Interviewer: The site on this target, a DUF4178 domain-containing protein, mixes acidic side chains with aromatic and aliphatic ones. How does an antibody cover the greasy parts without leaving charges buried and unpaired?

The target sequence: MNINPKNGVGELLFGMQQQHVVAVYGKPSKQFKDEDQNVVYLYNQHKMRLTFYDDEEFRLGYIVVSDPETTLFDKKVIGRNPKEIQGELPQKAYKTWEVVEEDGVVSYFNEDNWLMLIAEFDEIVKVEVGAIFNNNDEFDWKFSG

The starting Fv: VH: QVQLQESGPGLVKPSETLSLTCTVSGFSVRHSNVHWVRQAPGKGLEWLGVIVIKGRTIYNTPFTSRLTISVDTSKNQFSLKLSSVTAADTAVYYCARVRSSALGHWGQGTLVTVSS VL: EIVLTQSPDFQSVTPKEKVTITCRASQSVGYNLHWYQQKPDQSPKLLIKHADNLESGIPSRFSGSGSGTDFTLTINSLEAEDAATYYCQQSQYIPYTFGQGTKLEIK

A model of the two together, with the target as the first chain:
Amino acid sequence: MNINPKNGVGELLFGMQQQHVVAVYGKPSKQFKDEDQNVVYLYNQHKMRLTFYDDEEFRLGYIVVSDPETTLFDKKVIGRNPKEIQGELPQKAYKTWEVVEEDGVVSYFNEDNWLMLIAEFDEIVKVEVGAIFNNNDEFDWKFSG
Amino acid sequence: QVQLQESGPGLVKPSETLSLTCTVSGFSVRHSNVHWVRQAPGKGLEWLGVIVIKGRTIYNTPFTSRLTISVDTSKNQFSLKLSSVTAADTAVYYCARVRSSALGHWGQGTLVTVSS
Amino acid sequence: EIVLTQSPDFQSVTPKEKVTITCRASQSVGYNLHWYQQKPDQSPKLLIKHADNLESGIPSRFSGSGSGTDFTLTINSLEAEDAATYYCQQSQYIPYTFGQGTKLEIK
């Protein structure tokens, strides 16, 4: 399953609603609402967390992946050193990363692609990817129905 | 059009709590990082903290015990509270939106004076 | 915390001259260095992001360069309206930090 920054993960596209995701993967292992009333799906078999934004007609806007077989630009990323992965990504598009460290967890954030590498002990443990904004500061949804 | 506007009392007494709001439009409050920066009269810019998506807050070290940053998504507002203020907290307070890791949109700023 | 040191603190300049302002970081910030202009009684205004990317609507006489620890803002032909205080800011690490500022005045 490949992470496609700005677009989605595998067959999932940002902008899909719950019924579109269920058509791809079936019922989630668990679903609930978060503090902002977004719908969250957990797919345990795929080690994925999907967030459908309440204020965007429950469009899929955020995906967290932790499956060791997950790839980014054809490279497995879980378990790897985050700085090595950063050096292997397309340099022009992925040259800037914000770094935040809290309680032994280090987050590397590329905002232009809304891509976050979450590391513990210098190993990536999960990757987060989100829908980006267009030039009008509206979500650039990729799913058209 | 992205707009941010700070508001709050212009005068706060020492030892009290400074409370500011930042009203925004032109972007989603739930999906944007808003930072707070202040500037004492005649001085440079000082970063105070940020509220990021998922509601996580990160404060500059000197302010961790006194600062609270929050968001009210129903009102399109971010808030800042700074407790136990002194004259050293007199400043123009700005809210600013990050785009591409840079503070691209700033409010006009609001002066808060701490004086008895 | 990352300390940003600007040079000079103050410069009095003649219109049409080339102006160079430097920013040195206490450790590498990669390309996560941004430049702001602040005129009296105004909010800061983003000029340059990521060391060398000119923000939309900013005149082409402004340019930026550098990476790592050493950065430069250049105003290639100073206009009278460029009298302001200029700040560098890093976003590589939280907390964000600003340089102390460089004030440009017109002779």

Designer: Comparing variants with their parent, the best design so far, offers clues. Every structure and shift in binding here is computed, with no confirmation by measurement. H: and L: mark heavy and light chain residues, unprefixed residues are the target's, and numbering is sequential along each chain.

Interviewer: What does H:p.Ser101Asn do in CDR-H3?

Designer: It scores level with the parent, which stays. Asparagine gives up serine's hydrogen bond and close fit with Glu98, which L:Ile94 now touches. The bond to Glu111 survives, as it comes from the binder's backbone.

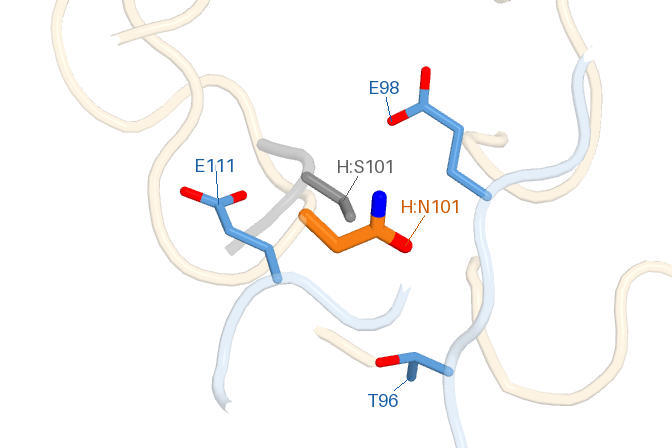
H:p.Ser101Asn, with the old side chain gray, the new one orange, and target Thr96, Glu98 and Glu111 blue. Throughout, dashed lines are the polar contacts of just the one model drawn; only those that persist from model to model count as bonds in the text.

Interviewer: And H:p.Arg99Gln, in the same loop?

Designer: Computed binding goes down. Arginine forms a salt bridge with Asp137 and a hydrogen bond to the Asn134 backbone. The variant cannot be placed reliably on the target, so blaming the lost charge is an inference.

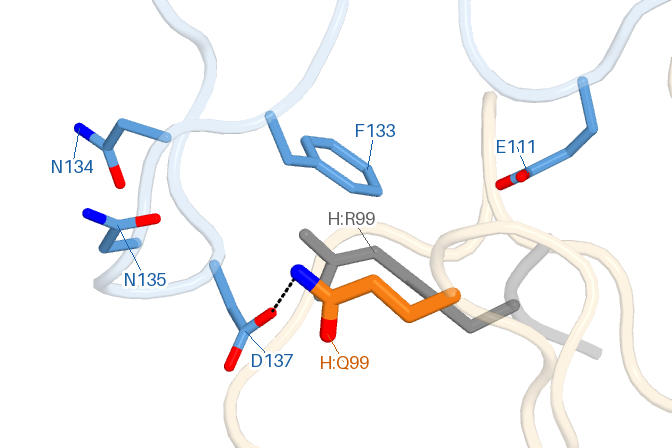
H:p.Arg99Gln beside target Phe133, Asn134 and Asp137.

Interviewer: What about H:p.His31Ala together with L:p.His50Thr?

Designer: The pair scores far below the parent. H:His31, in CDR-H1, lies against Tyr53 and Phe139 and hydrogen-bonds to Asp55, while L:His50, in CDR-L2, rests on Thr96. The modelled complex is too uncertain to interpret, and this round cannot apportion the loss.

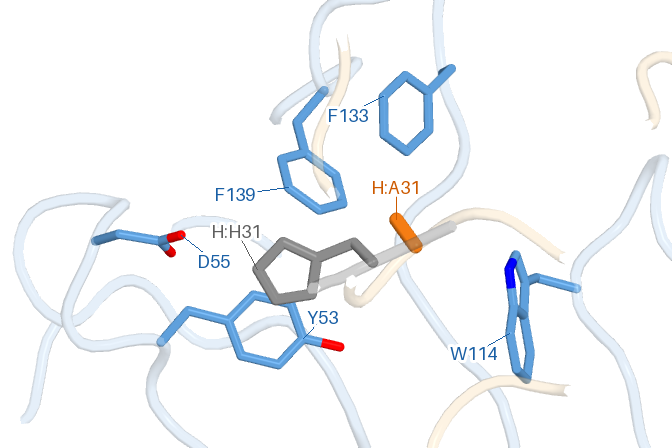
H:p.His31Ala with target Tyr53, Asp55 and Phe139.

Interviewer: How does H:p.Ile53Phe fare in CDR-H2?

Designer: Computed binding goes up, and this becomes the parent. Isoleucine touches Tyr62 and Trp114 on the target's strands. Phenylalanine keeps both and reaches Met116, so the ring probably covers this hydrophobic patch more fully. Elsewhere, H:Ser101 no longer sits snugly against Glu98.

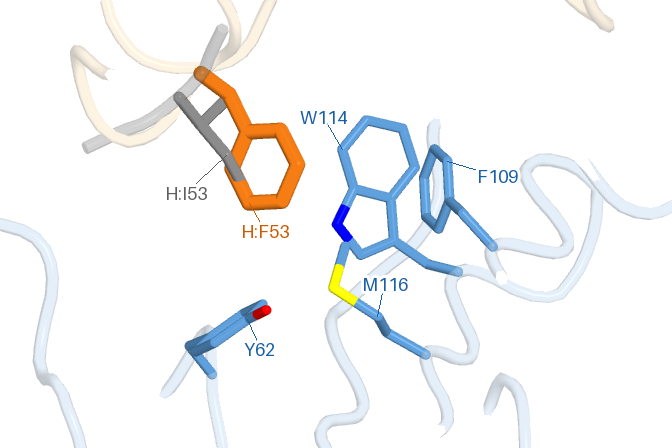
H:p.Ile53Phe among target Tyr62, Phe109, Trp114 and Met116.

Interviewer: On that parent, what does H:p.His31Ala do alone?

Designer: It is predicted to be very harmful. Alanine touches only Phe133, giving up Tyr53, Phe139 and the Asp55 bond. H:Phe53 picks up Tyr53, but H:Arg30 loses Asp36 and Asp54, and H:Lys54 loses a salt bridge with Glu128. The histidine may help seat its neighbours, and removing it suffices for a large predicted loss without any light chain change.

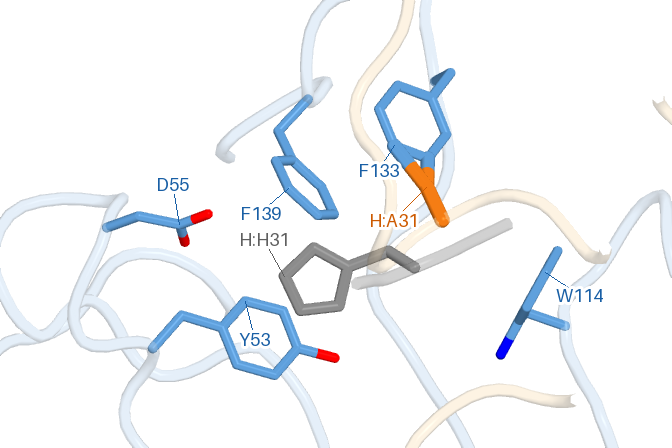
H:p.His31Ala near target Tyr53, Asp55, Phe133 and Phe139.

Interviewer: What happens with L:p.Tyr93His in CDR-L3?

Designer: It scores below the parent. Tyrosine leans on Val99, whereas the smaller, more polar histidine finds no lasting partner, which may explain the drop. CDR-H1 contacts also shift: among other differences, H:Arg30 trades its Asp54 salt bridge for one with Asp36, and H:His31 loses its bond to Asp55.

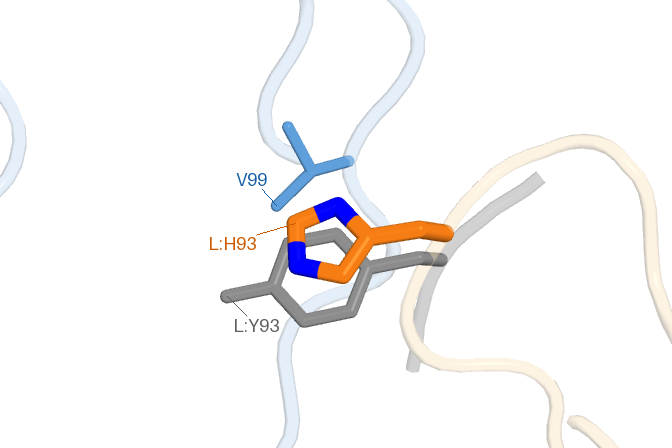
L:p.Tyr93His next to target Val99.

Interviewer: And H:p.Val52Trp combined with H:p.Ile58Phe, both in CDR-H2?

Designer: Computed binding goes up sharply, and both carry forward. H:Val52 has no consistent contact, but tryptophan spans Val100, Phe109 and Met116. H:Phe58 meets Val100 as isoleucine does, and H:Arg99 gains a bond to the Phe133 backbone. Burying more nonpolar surface is a plausible cause, though neither change appears alone, so the credit belongs to the pair.

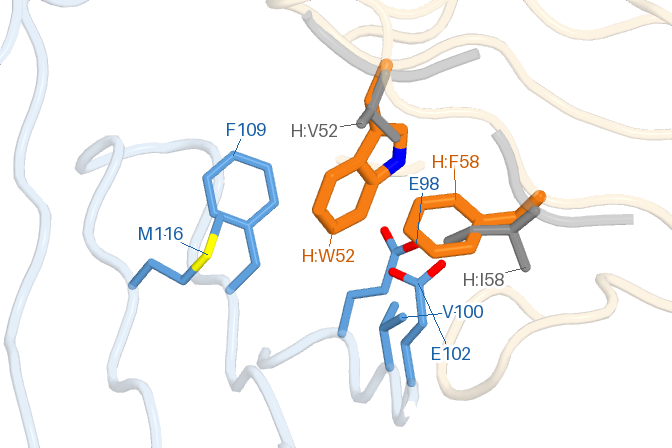
H:p.Val52Trp and H:p.Ile58Phe with target Val100, Phe109 and Met116.

Interviewer: Back in CDR-H3, what about H:p.Ser101Arg?

Designer: That scores far below the new parent. Arginine keeps the backbone bond to Glu111, lies against Glu111 and Thr96, and hydrogen-bonds to Thr96, while H:Arg99 loses its Phe133 bond. These contacts hardly explain so large a drop. Since asparagine is tolerated here on the starting design, arginine's length or charge may disturb the loop.

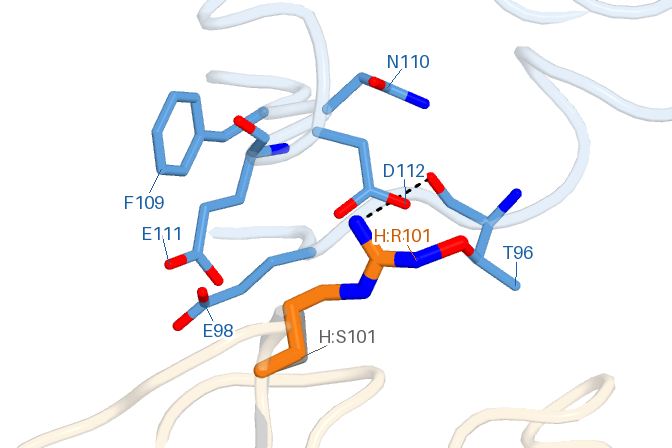
H:p.Ser101Arg alongside target Thr96, Glu98 and Glu111.

Interviewer: How does H:p.Arg30Lys compare?

Designer: It is predicted to be harmless, but brings no gain and is not kept. Lysine retains this CDR-H1 position's bond to the Asp36 backbone and settles against that residue, giving up the Asp54 salt bridge and the Asp55 contact. That particular bridge seems dispensable.

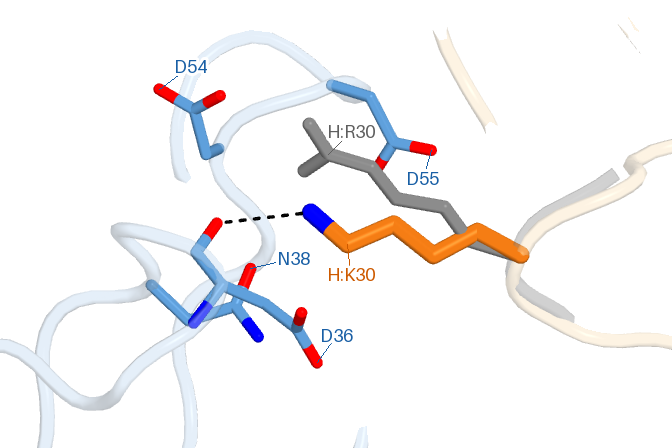
H:p.Arg30Lys with target Asp36, Asn38, Asp54 and Asp55.

Interviewer: And nearby, H:p.Asn33Gln?

Designer: Computed binding holds about steady, so the parent stays. Asparagine only grazes Phe109, and the longer glutamine brushes Glu98 too. H:Phe53 loses contact with Tyr62 and L:Gln92 its bond to the Trp97 backbone, at no evident net cost.

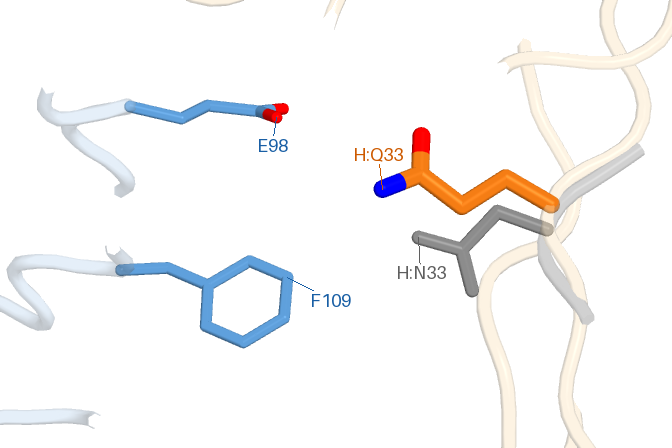
H:p.Asn33Gln near target Glu98 and Phe109.

Interviewer: What does H:p.His31Tyr give?

Designer: A variant that scores below the parent. Histidine here touches Tyr53, Phe133 and Phe139 and bonds to Asp55. Tyrosine preserves most of that and presses against Asp55, but loses Phe133. Its longer ring may fit less well among these aromatics.

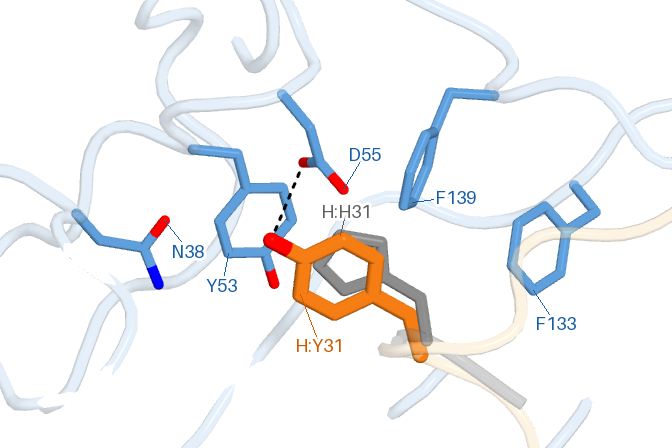
H:p.His31Tyr amid target Tyr53, Asp55, Phe133 and Phe139.

Interviewer: What about H:p.Arg99Val?

Designer: It is predicted to be harmful. Valine merely skims Glu111, abandoning the Asp137 salt bridge and the bonds to the Phe133 and Asn134 backbones. H:Arg30 also rearranges its contacts, and H:His31 loses its Asp55 bond. With glutamine also scoring lower, this target loop appears to favor arginine's combination of reach, charge and hydrogen-bond donors.

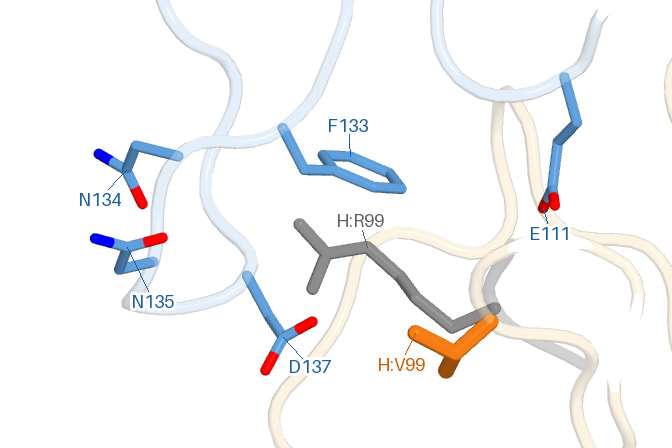
H:p.Arg99Val with target Glu111, Phe133, Asn134 and Asp137.

Interviewer: How does L:p.Ile94Leu do in CDR-L3?

Designer: It scores about even with the parent and is not carried forward. Either isomer rests against Val100, which suggests that this nonpolar contact is indifferent to where the side chain branches.

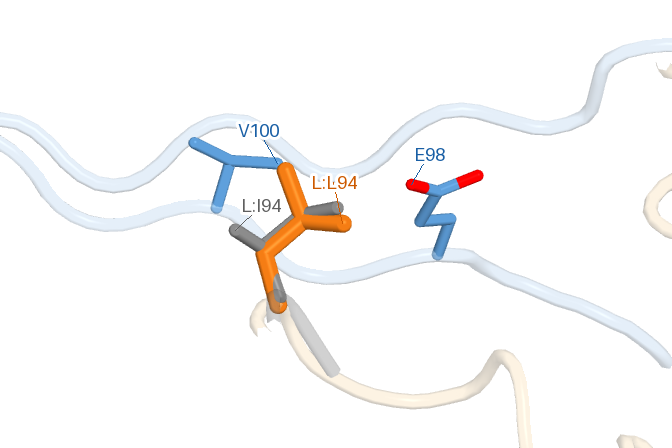
L:p.Ile94Leu beside target Glu98 and Val100.

Interviewer: And H:p.Val98Gln in CDR-H3?

Designer: This change is predicted to be helpful and joins the parent. Valine scarcely reaches Glu111, while glutamine hydrogen-bonds to both target Glu98 and Glu111. An amide can donate hydrogen bonds to these acidic residues, which probably accounts for the gain. Elsewhere, H:His31 nestles against Asp55, H:Ser28 leaves Phe133, and L:Gln92 loses its Trp97 bond.

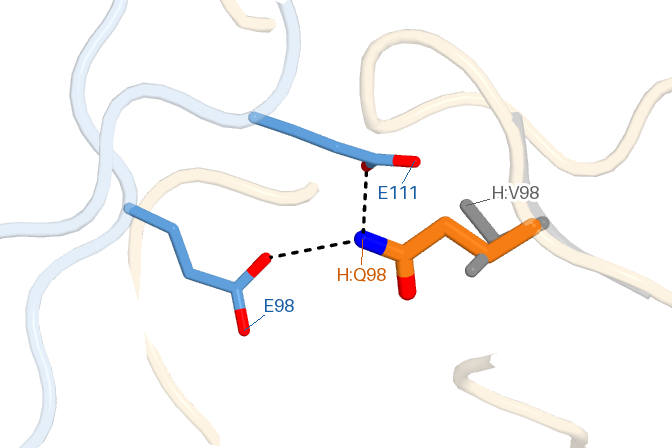
H:p.Val98Gln with target Glu98 and Glu111.

Interviewer: What follows from H:p.His31Arg?

Designer: Computed binding goes down. Arginine still touches Tyr53, Phe133 and Phe139, but despite its positive charge it loses both the hydrogen bond and the close contact with Asp55. Histidine's compact ring seems better shaped to engage the aromatics and the acid together.

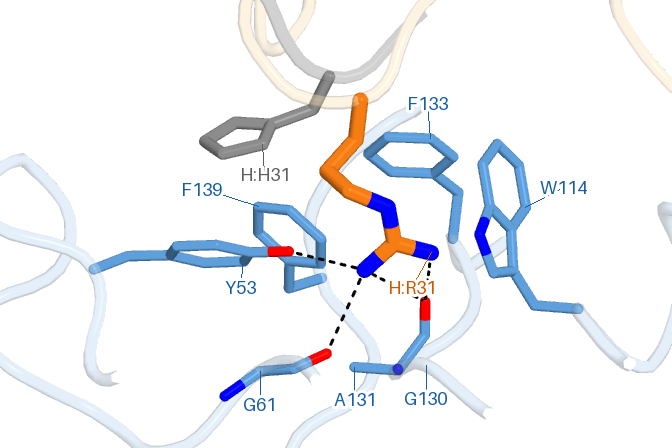
H:p.His31Arg among target Tyr53, Phe133 and Phe139.

Interviewer: Which design ranks highest overall?

Designer: The one carrying H:p.Val52Trp, H:p.Ile53Phe, H:p.Ile58Phe and H:p.Val98Gln. It scores far above the start, and its interface is predicted with confidence.

Its sequence: VH: QVQLQESGPGLVKPSETLSLTCTVSGFSVRHSNVHWVRQAPGKGLEWLGVIWFKGRTFYNTPFTSRLTISVDTSKNQFSLKLSSVTAADTAVYYCARQRSSALGHWGQGTLVTVSS VL: EIVLTQSPDFQSVTPKEKVTITCRASQSVGYNLHWYQQKPDQSPKLLIKHADNLESGIPSRFSGSGSGTDFTLTINSLEAEDAATYYCQQSQYIPYTFGQGTKLEIK

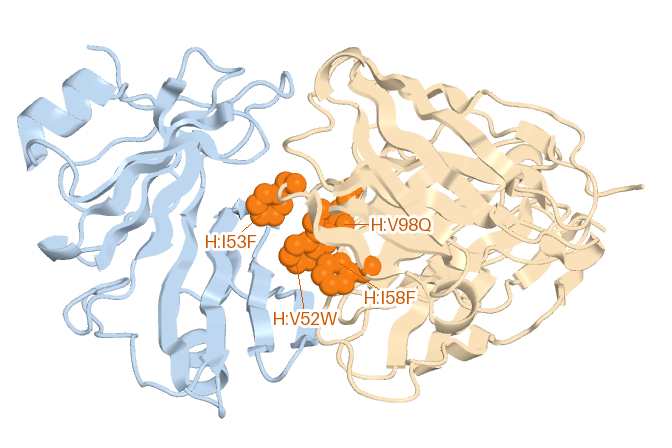
The whole final complex, with the target pale blue, the binder pale orange, and side chains that differ from the start as orange spheres.

Interviewer: So what does this target want from a binder?

Designer: The predictions favor aromatic bulk over its hydrophobic strands: H:Phe53 against Tyr62, Phe109, Trp114 and Met116, and the H:Trp52 and H:Phe58 pair around Val100. On the light chain, they prefer L:Tyr93 to histidine against Val99.

Near the acidic residues, they favor well-placed donors. H:Gln98 bonds to Glu98 and Glu111, and H:Arg99 holds Asp137 and the nearby backbone. H:His31 reaches Asp55 from among the aromatics and scores above alanine, tyrosine and arginine.

Conservative swaps at H:Arg30, H:Asn33, H:Ser101 and L:Ile94 look harmless. What the predictions argue against is replacing H:His31, putting a shorter neutral residue in place of H:Arg99, or introducing arginine at H:Ser101. Even on this acidic surface, positive charge appears to help only where its geometry fits.